# Reshaping a nanobody against MiaB

The target is MiaB, a tRNA-modifying enzyme from cyanobacteria, possibly represented here by a single domain. The site is a patch of strands and adjoining loops that mixes hydrophobic and charged side chains.

Target sequence: MKAAERSPRYFGRFEEVLVEGENPRDPSQVMGRTRGNRLTFFTGNLAELKGKVVKVKVTEVRPFSLTGEAVELCVSR

Starting nanobody: QVQLQESGGGLVQAGGSLRLSCAASERTDSIIAVGWFRQAPGREREFLAQIILYDGSTYYAESVKDRTTISRDNAKNTVYLEMNNLNADDTGIYFCAADVYDPREPGGFVDYWGQGTQVTVSS

A model of the two together, with the target as the first chain:
Amino acid sequence: MKAAERSPRYFGRFEEVLVEGENPRDPSQVMGRTRGNRLTFFTGNLAELKGKVVKVKVTEVRPFSLTGEAVELCVSR
Amino acid sequence: QVQLQESGGGLVQAGGSLRLSCAASERTDSIIAVGWFRQAPGREREFLAQIILYDGSTYYAESVKDRTTISRDNAKNTVYLEMNNLNADDTGIYFCAADVYDPREPGGFVDYWGQGTQVTVSS
Repeated sequence: MKAAERSPRYFGRFEEVLVEGENPRDPSQVMGRTRGNRLTFFTGNLAELKGKVVKVKVTEVRPFSLTGEAVELCVSR
Repeated sequence: QVQLQESGGGLVQAGGSLRLSCAASERTDSIIAVGWFRQAPGREREFLAQIILYDGSTYYAESVKDRTTISRDNAKNTVYLEMNNLNADDTGIYFCAADVYDPREPGGFVDYWGQGTQVTVSS
């Protein structure tokens, strides 16, 4: 993390999401799980992202799942 | 609108088992995941298990995974929770919930919750 990226005021809730599949009703959405095992949906291409860890800014929190926006691809973790 | 109805709760002896059912009012491919939570008096709601309906994959809370199974019967639009070797700490209200795709909602999803079913474990 670069020093500018460590400013707490500018980070929303960010989660690392291992992409496992796509929303079958909307294939433009991929889905995966955070390290806390929360089901998370965000716009993306499954063929590019399956098996990858993506940093996701959370935009909607539900008791069961999350929705977010991809901000960067994380190196294999 | 999806309505969820739990059944199978009640009084159970310690060391016994429960099998709860969560029936959905209609079959729809928009139900992406179904899971179970519970809440003991004075405690926060606790995740137990979840099943992803399109591929059948399952996930369990670590605290209960050794004695818990979530499963589905697509023909009946029903998801089941089985838990064995019950003890007093398992007493509480058990809820099923569904994560439903709806592009009209903020975030693209809406949660539906059952009313809950009481499970009471006696010694």

Numbering is sequential along each chain, not by an antibody scheme. All structures and outcomes are computed, with nothing measured at the bench.

## D29F

Asp29, in the binder's CDR1, rests against target Arg25. With phenylalanine there, predicted affinity is essentially unchanged. The ring meets the same arginine, apparently to no advantage, and the starting design remains the running best.

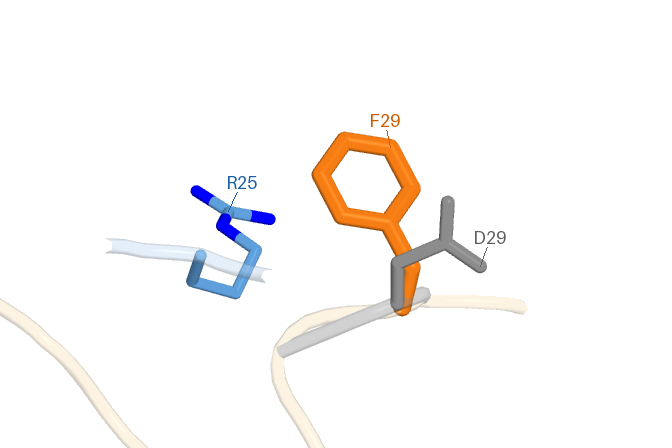
D29F beside target Arg25, with the old binder laid onto the new pose; the old side chain is gray, the new one orange and target residues blue. Dashes in these pictures mark polar contacts in a single prediction; the text goes by what most predictions agree on, which may be fewer bonds.

## D29R

This replacement reverses the charge of that aspartate beside target Arg25. The variant ranks about level and is not kept. Two positive charges now sit close together without evident cost, suggesting that charge matters little here.

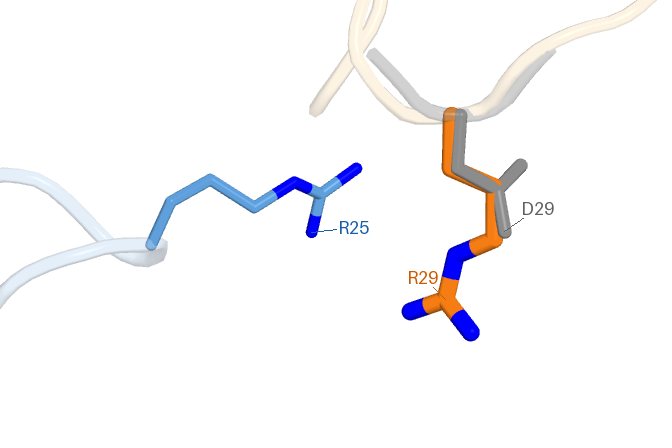
D29R and target Arg25, with the old binder laid onto the new pose.

## I32T + G35F

Binder Ile32 contacts target Pro24 and Phe41, while binder Gly35 just grazes target Phe64. The pair is expected to be a weaker binder and is dropped. It cannot be placed reliably on the target, so contacts offer no explanation, and either replacement could be responsible.

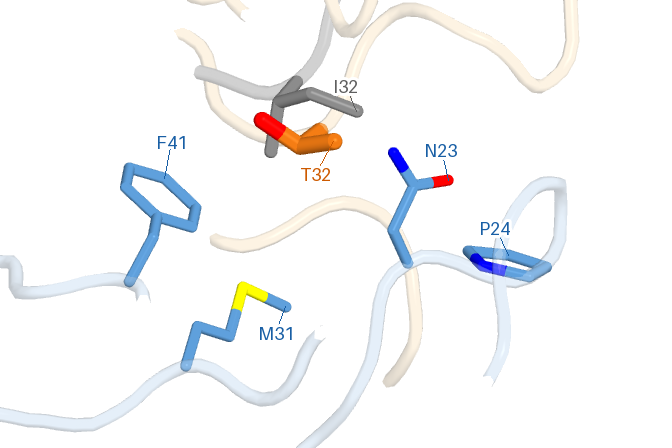
I32T among target Asn23, Pro24, Met31 and Phe41.

## Q50Y

Gln50, in the binder's CDR2, hydrogen-bonds to target Arg33 and lies against Phe64. Predicted affinity rises sharply with tyrosine, making this the running best. Tyr50 touches target Leu39 as well as Phe64 and hydrogen-bonds to the backbone of Asn37. The ring probably covers more hydrophobic surface while still offering a polar tip.

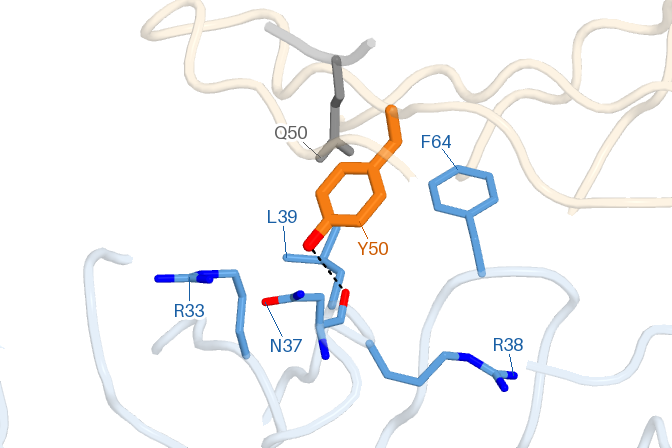
Q50Y with target Arg33, Asn37, Leu39 and Phe64.

## F109Y

Phe109, in the binder's CDR3, sits against target Phe41 and Arg62. Given a hydroxyl, it yields a variant that ranks lower and is set aside. Tyr109 keeps those neighbors and hydrogen-bonds to target Asn23, but binder Ile32 loses target Pro24 and binder Ile52 loses target Met31. The new bond may come at the price of nearby packing.

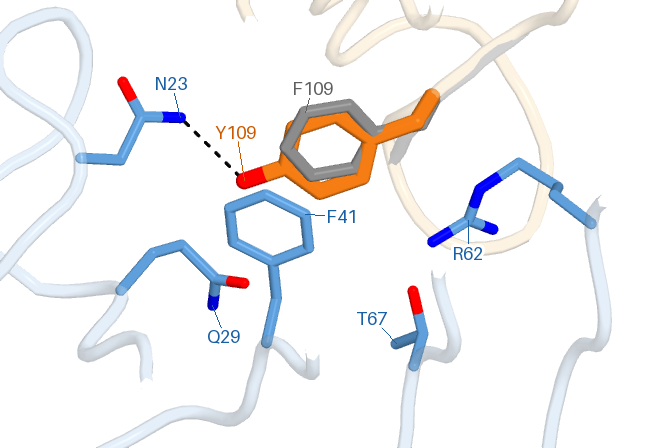
F109Y with target Asn23, Phe41 and Arg62.

## Y50S

Binder Tyr50 spans target Leu39, Phe64 and the Asn37 backbone. The serine variant is predicted to bind far more weakly, so tyrosine stays. Ser50 retains only Phe64, suggesting that a hydroxyl needs the ring's reach and surface to be useful here.

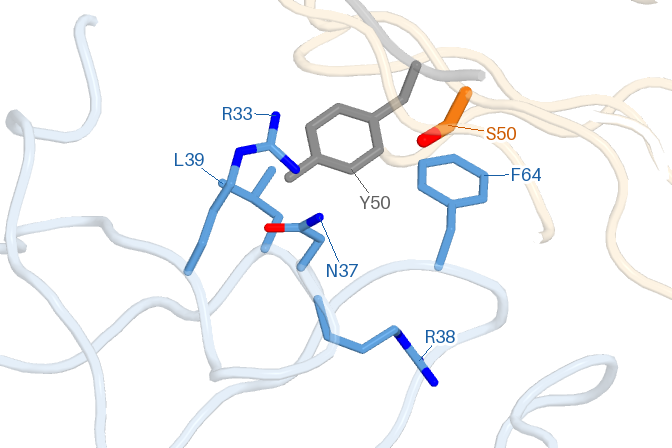
Y50S with target Asn37, Leu39 and Phe64.

## D99L

Binder Asp99, in CDR3, forms a salt bridge with target Arg62, hydrogen-bonds to Ser65 and touches Phe64. With leucine, predicted affinity is higher, and the replacement is carried forward. Leu99 gives up the polar bonds and nestles against target Phe41 and Phe64. Burying a carboxylate beside these rings probably costs more than its bonds repay.

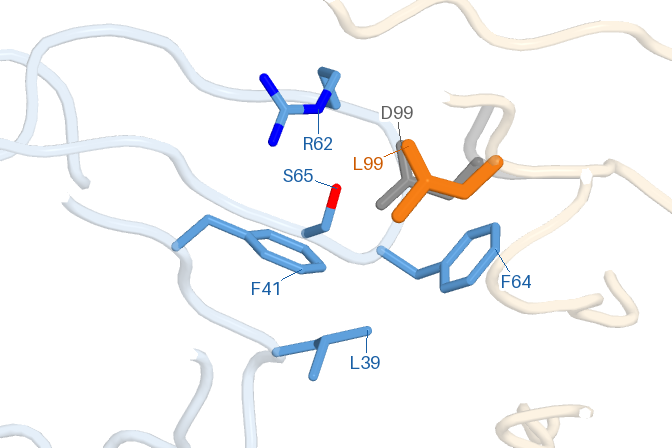
D99L among target Phe41, Arg62, Phe64 and Ser65.

## D29N

In the running best, binder Asp29 holds target Arg25 through a salt bridge and a backbone hydrogen bond. Asparagine leaves predicted affinity about where it was and is not adopted. Asn29 only brushes the arginine, so those bonds seem to contribute little.

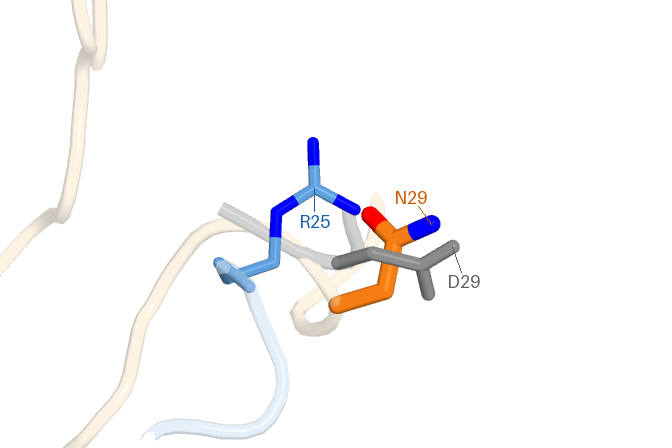
D29N beside target Arg25.

## A33R

Binder Ala33, in CDR1, tucks against target Phe64. With arginine, the design ranks far lower, and alanine is retained. No dependable binding geometry emerges, though a long, charged side chain plausibly cannot fit where a methyl group meets the ring.

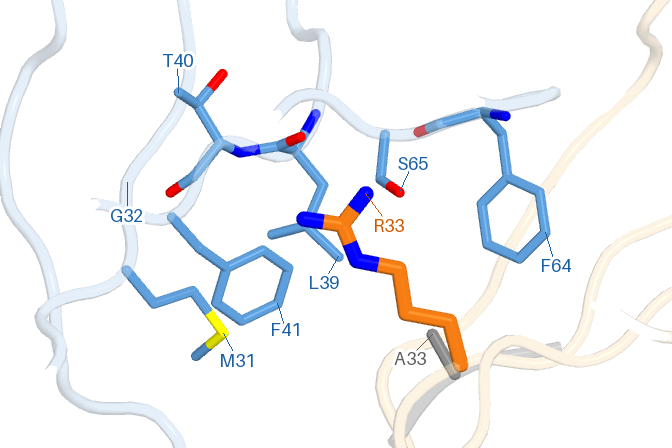
A33R near target Leu39, Phe41 and Phe64, with the variant laid onto the earlier design's pose.

## F109L + V110A

Binder Phe109 contacts target Phe41 and Arg62, whereas binder Val110 has no consistent partner. Predicted affinity falls, and neither replacement is kept. Leu109 reaches the same residues and Ala110 stays clear of the target. Elsewhere, polar bonds are both gained and lost, and binder Ile32 leaves target Pro24. Leucine may fill the space less well, but the valine could matter indirectly.

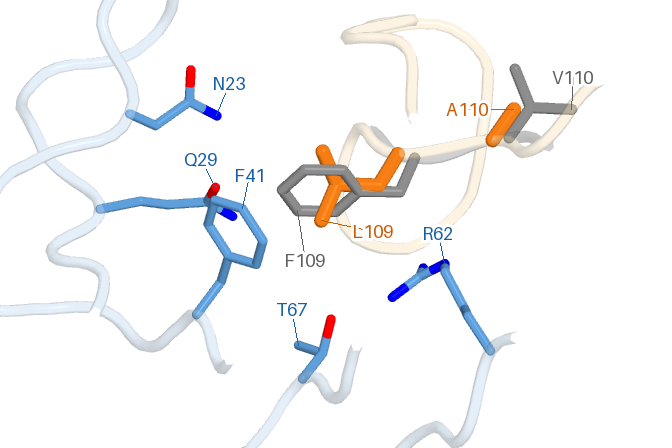
F109L + V110A, with target Asn23, Phe41 and Arg62.

## I52Y + E105R

Binder Ile52, in CDR2, lies on target Met31 and Leu39, while Glu105, in CDR3, makes no lasting contact. This variant is predicted to bind more tightly, and both replacements enter the running best. Tyr52 adds target Phe41 and a hydrogen bond to the Glu22 backbone, and binder Tyr50 gains a bond to target Arg33. Binder Arg105 has no regular partner either. The contacts point toward the tyrosine, but the two effects are not separated.

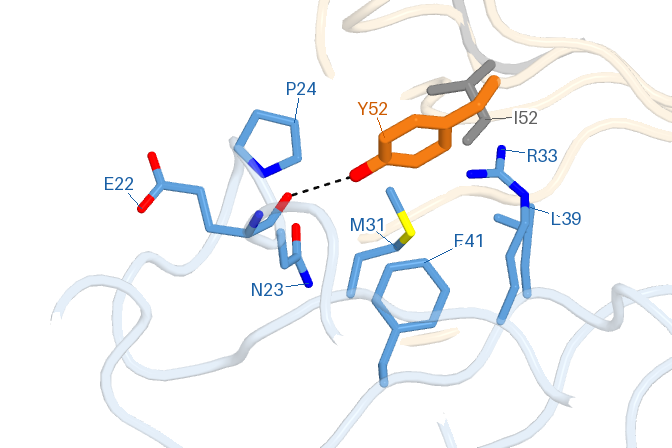
I52Y among target Glu22, Met31, Leu39 and Phe41.

## V34F + Y52I

Binder Val34 only skims target Phe64, while binder Tyr52 engages target Met31, Leu39, Phe41 and the Glu22 backbone. The combination is expected to be a much weaker binder and is discarded. Phe34 remains marginal, Ile52 keeps only Met31, and binder Tyr50 and Ser57 lose their bonds to target Arg33. Removing the tyrosine likely hurts, although the bulk at 34 may also disturb the nanobody.

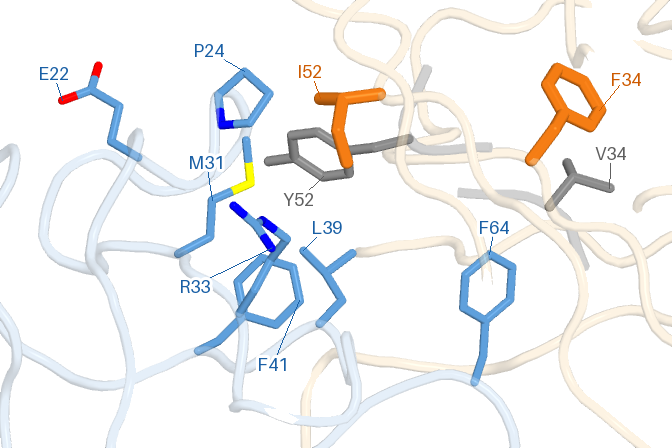
V34F + Y52I, with target Glu22, Met31, Leu39, Phe41 and Phe64.

## Y52T + Y101V

Binder Tyr52 covers the target patch around Met31. Binder Tyr101, in CDR3, lies along target Asn23, Arg25 and Asp26, hydrogen-bonding to the last. Predicted affinity falls steeply, so both tyrosines stay. Thr52 touches only Leu39 and Val101 only Arg25. Both seem too short, though their shares of the loss are unknown.

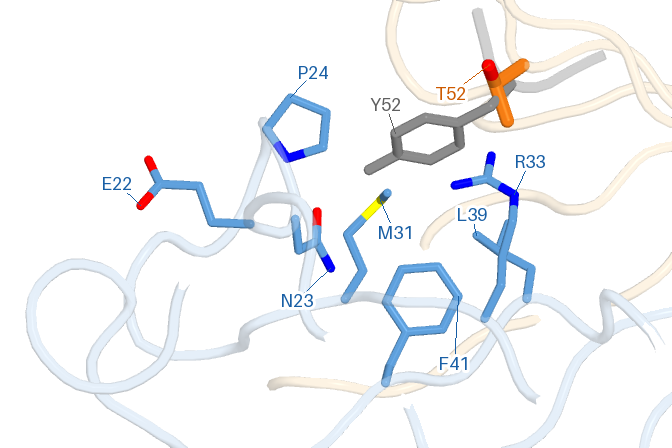
Y52T with target Glu22, Met31, Leu39 and Phe41.

## G35R

Binder Gly35 lies just within reach of target Phe64. The arginine variant ranks much lower and goes no further. Its placement on the target is uncertain, as with the earlier variant carrying phenylalanine here, which suggests little room for a large side chain.

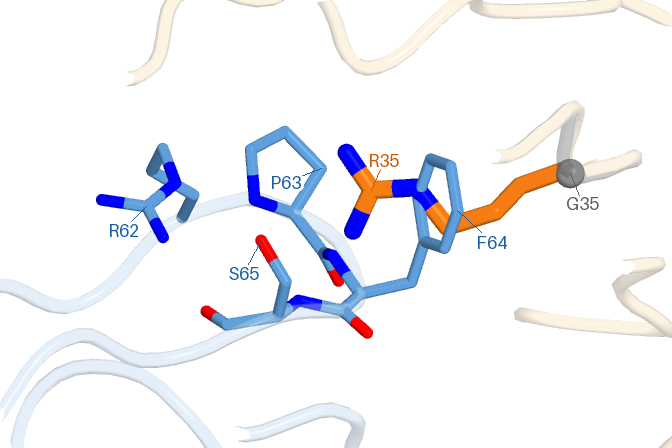
G35R near target Arg62, Pro63 and Phe64, with the variant laid onto the earlier design's pose.

## Y52W

Binder Tyr52 combines hydrophobic packing with a bond to the target's Glu22 backbone. With tryptophan, predicted affinity is far lower, and the running best stands. Trp52 keeps target Met31, Leu39 and Phe41 and adds Pro24, but the backbone bond disappears, and binder Asp111 loses target Arg62. Tyrosine's particular shape and hydroxyl appear to matter more than aromatic area.

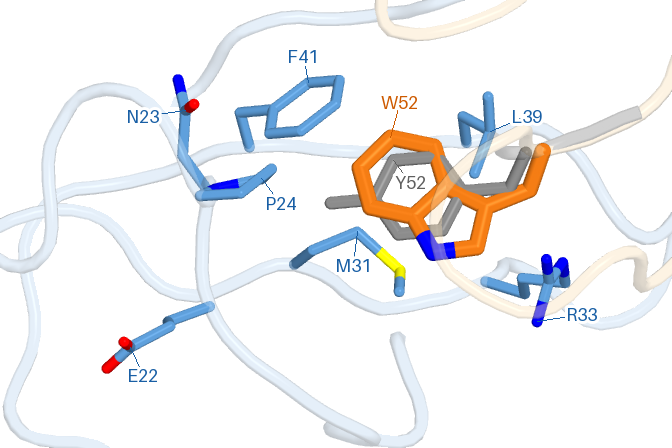
Y52W among target Glu22, Pro24, Met31, Leu39 and Phe41.

## Y59N + Y101G

Binder Tyr59, in CDR2, leans on target Asn37, and binder Tyr101 follows the target's Asn23–Asp26 loop. The variant is predicted to bind much more weakly and is not retained. Asn59 still meets Asn37, but Gly101 scarcely reaches Arg25, and binder Ile32 and Tyr52 both lose target Phe41. Losing the ring at 101 is the likelier cause, although it is never tested alone.

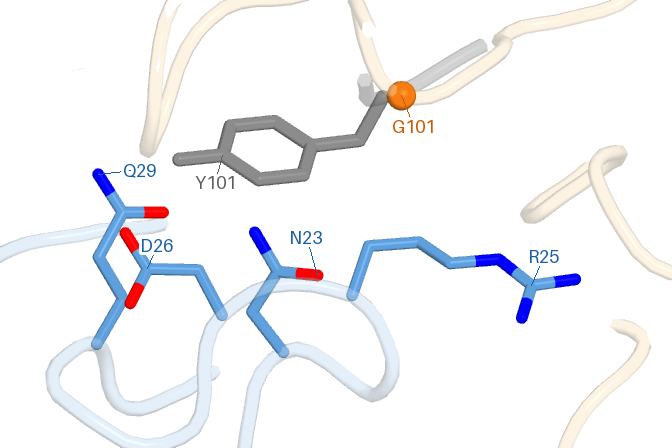
Y101G beside target Asn23, Arg25 and Asp26.

## The resulting design

The best design carries Q50Y + I52Y + D99L + E105R. It ranks far above the start, and its interface is modelled with confidence.

Final nanobody: QVQLQESGGGLVQAGGSLRLSCAASERTDSIIAVGWFRQAPGREREFLAYIYLYDGSTYYAESVKDRTTISRDNAKNTVYLEMNNLNADDTGIYFCAALVYDPRRPGGFVDYWGQGTQVTVSS

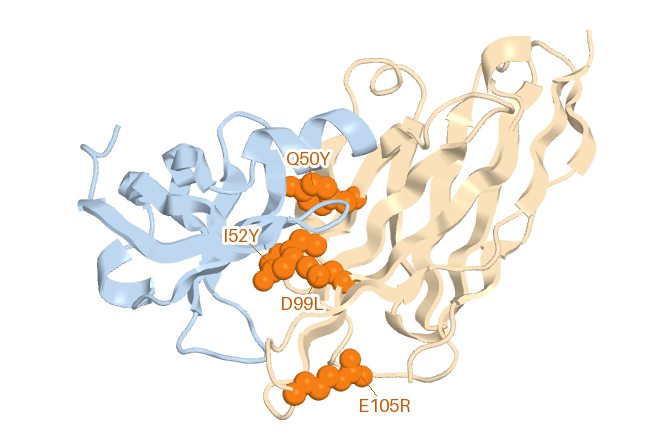
The final complex, with the target pale blue, the binder pale orange and side chains that differ from the start as orange spheres.

## What this target wants

The predictions favor covering the target's hydrophobic surface of Met31, Leu39, Phe41 and Phe64 while hydrogen-bonding to the backbone at its edges. Tyrosines at binder positions 50 and 52 do both, reaching target Asn37 and Glu22 respectively. Binder position 99 does better with leucine than aspartate, despite the lost salt bridge, and 109 is best left as phenylalanine. Binder Tyr101 looks worth keeping against the target's Asn23–Asp26 loop, though that evidence comes from paired replacements.

The predictions argue against large side chains at binder positions 33 and 35, near target Phe64, and against serine at 50, tryptophan at 52 or an added hydroxyl at 109. Binder position 29 tolerates every replacement tried, and Arg105 has no demonstrated role of its own.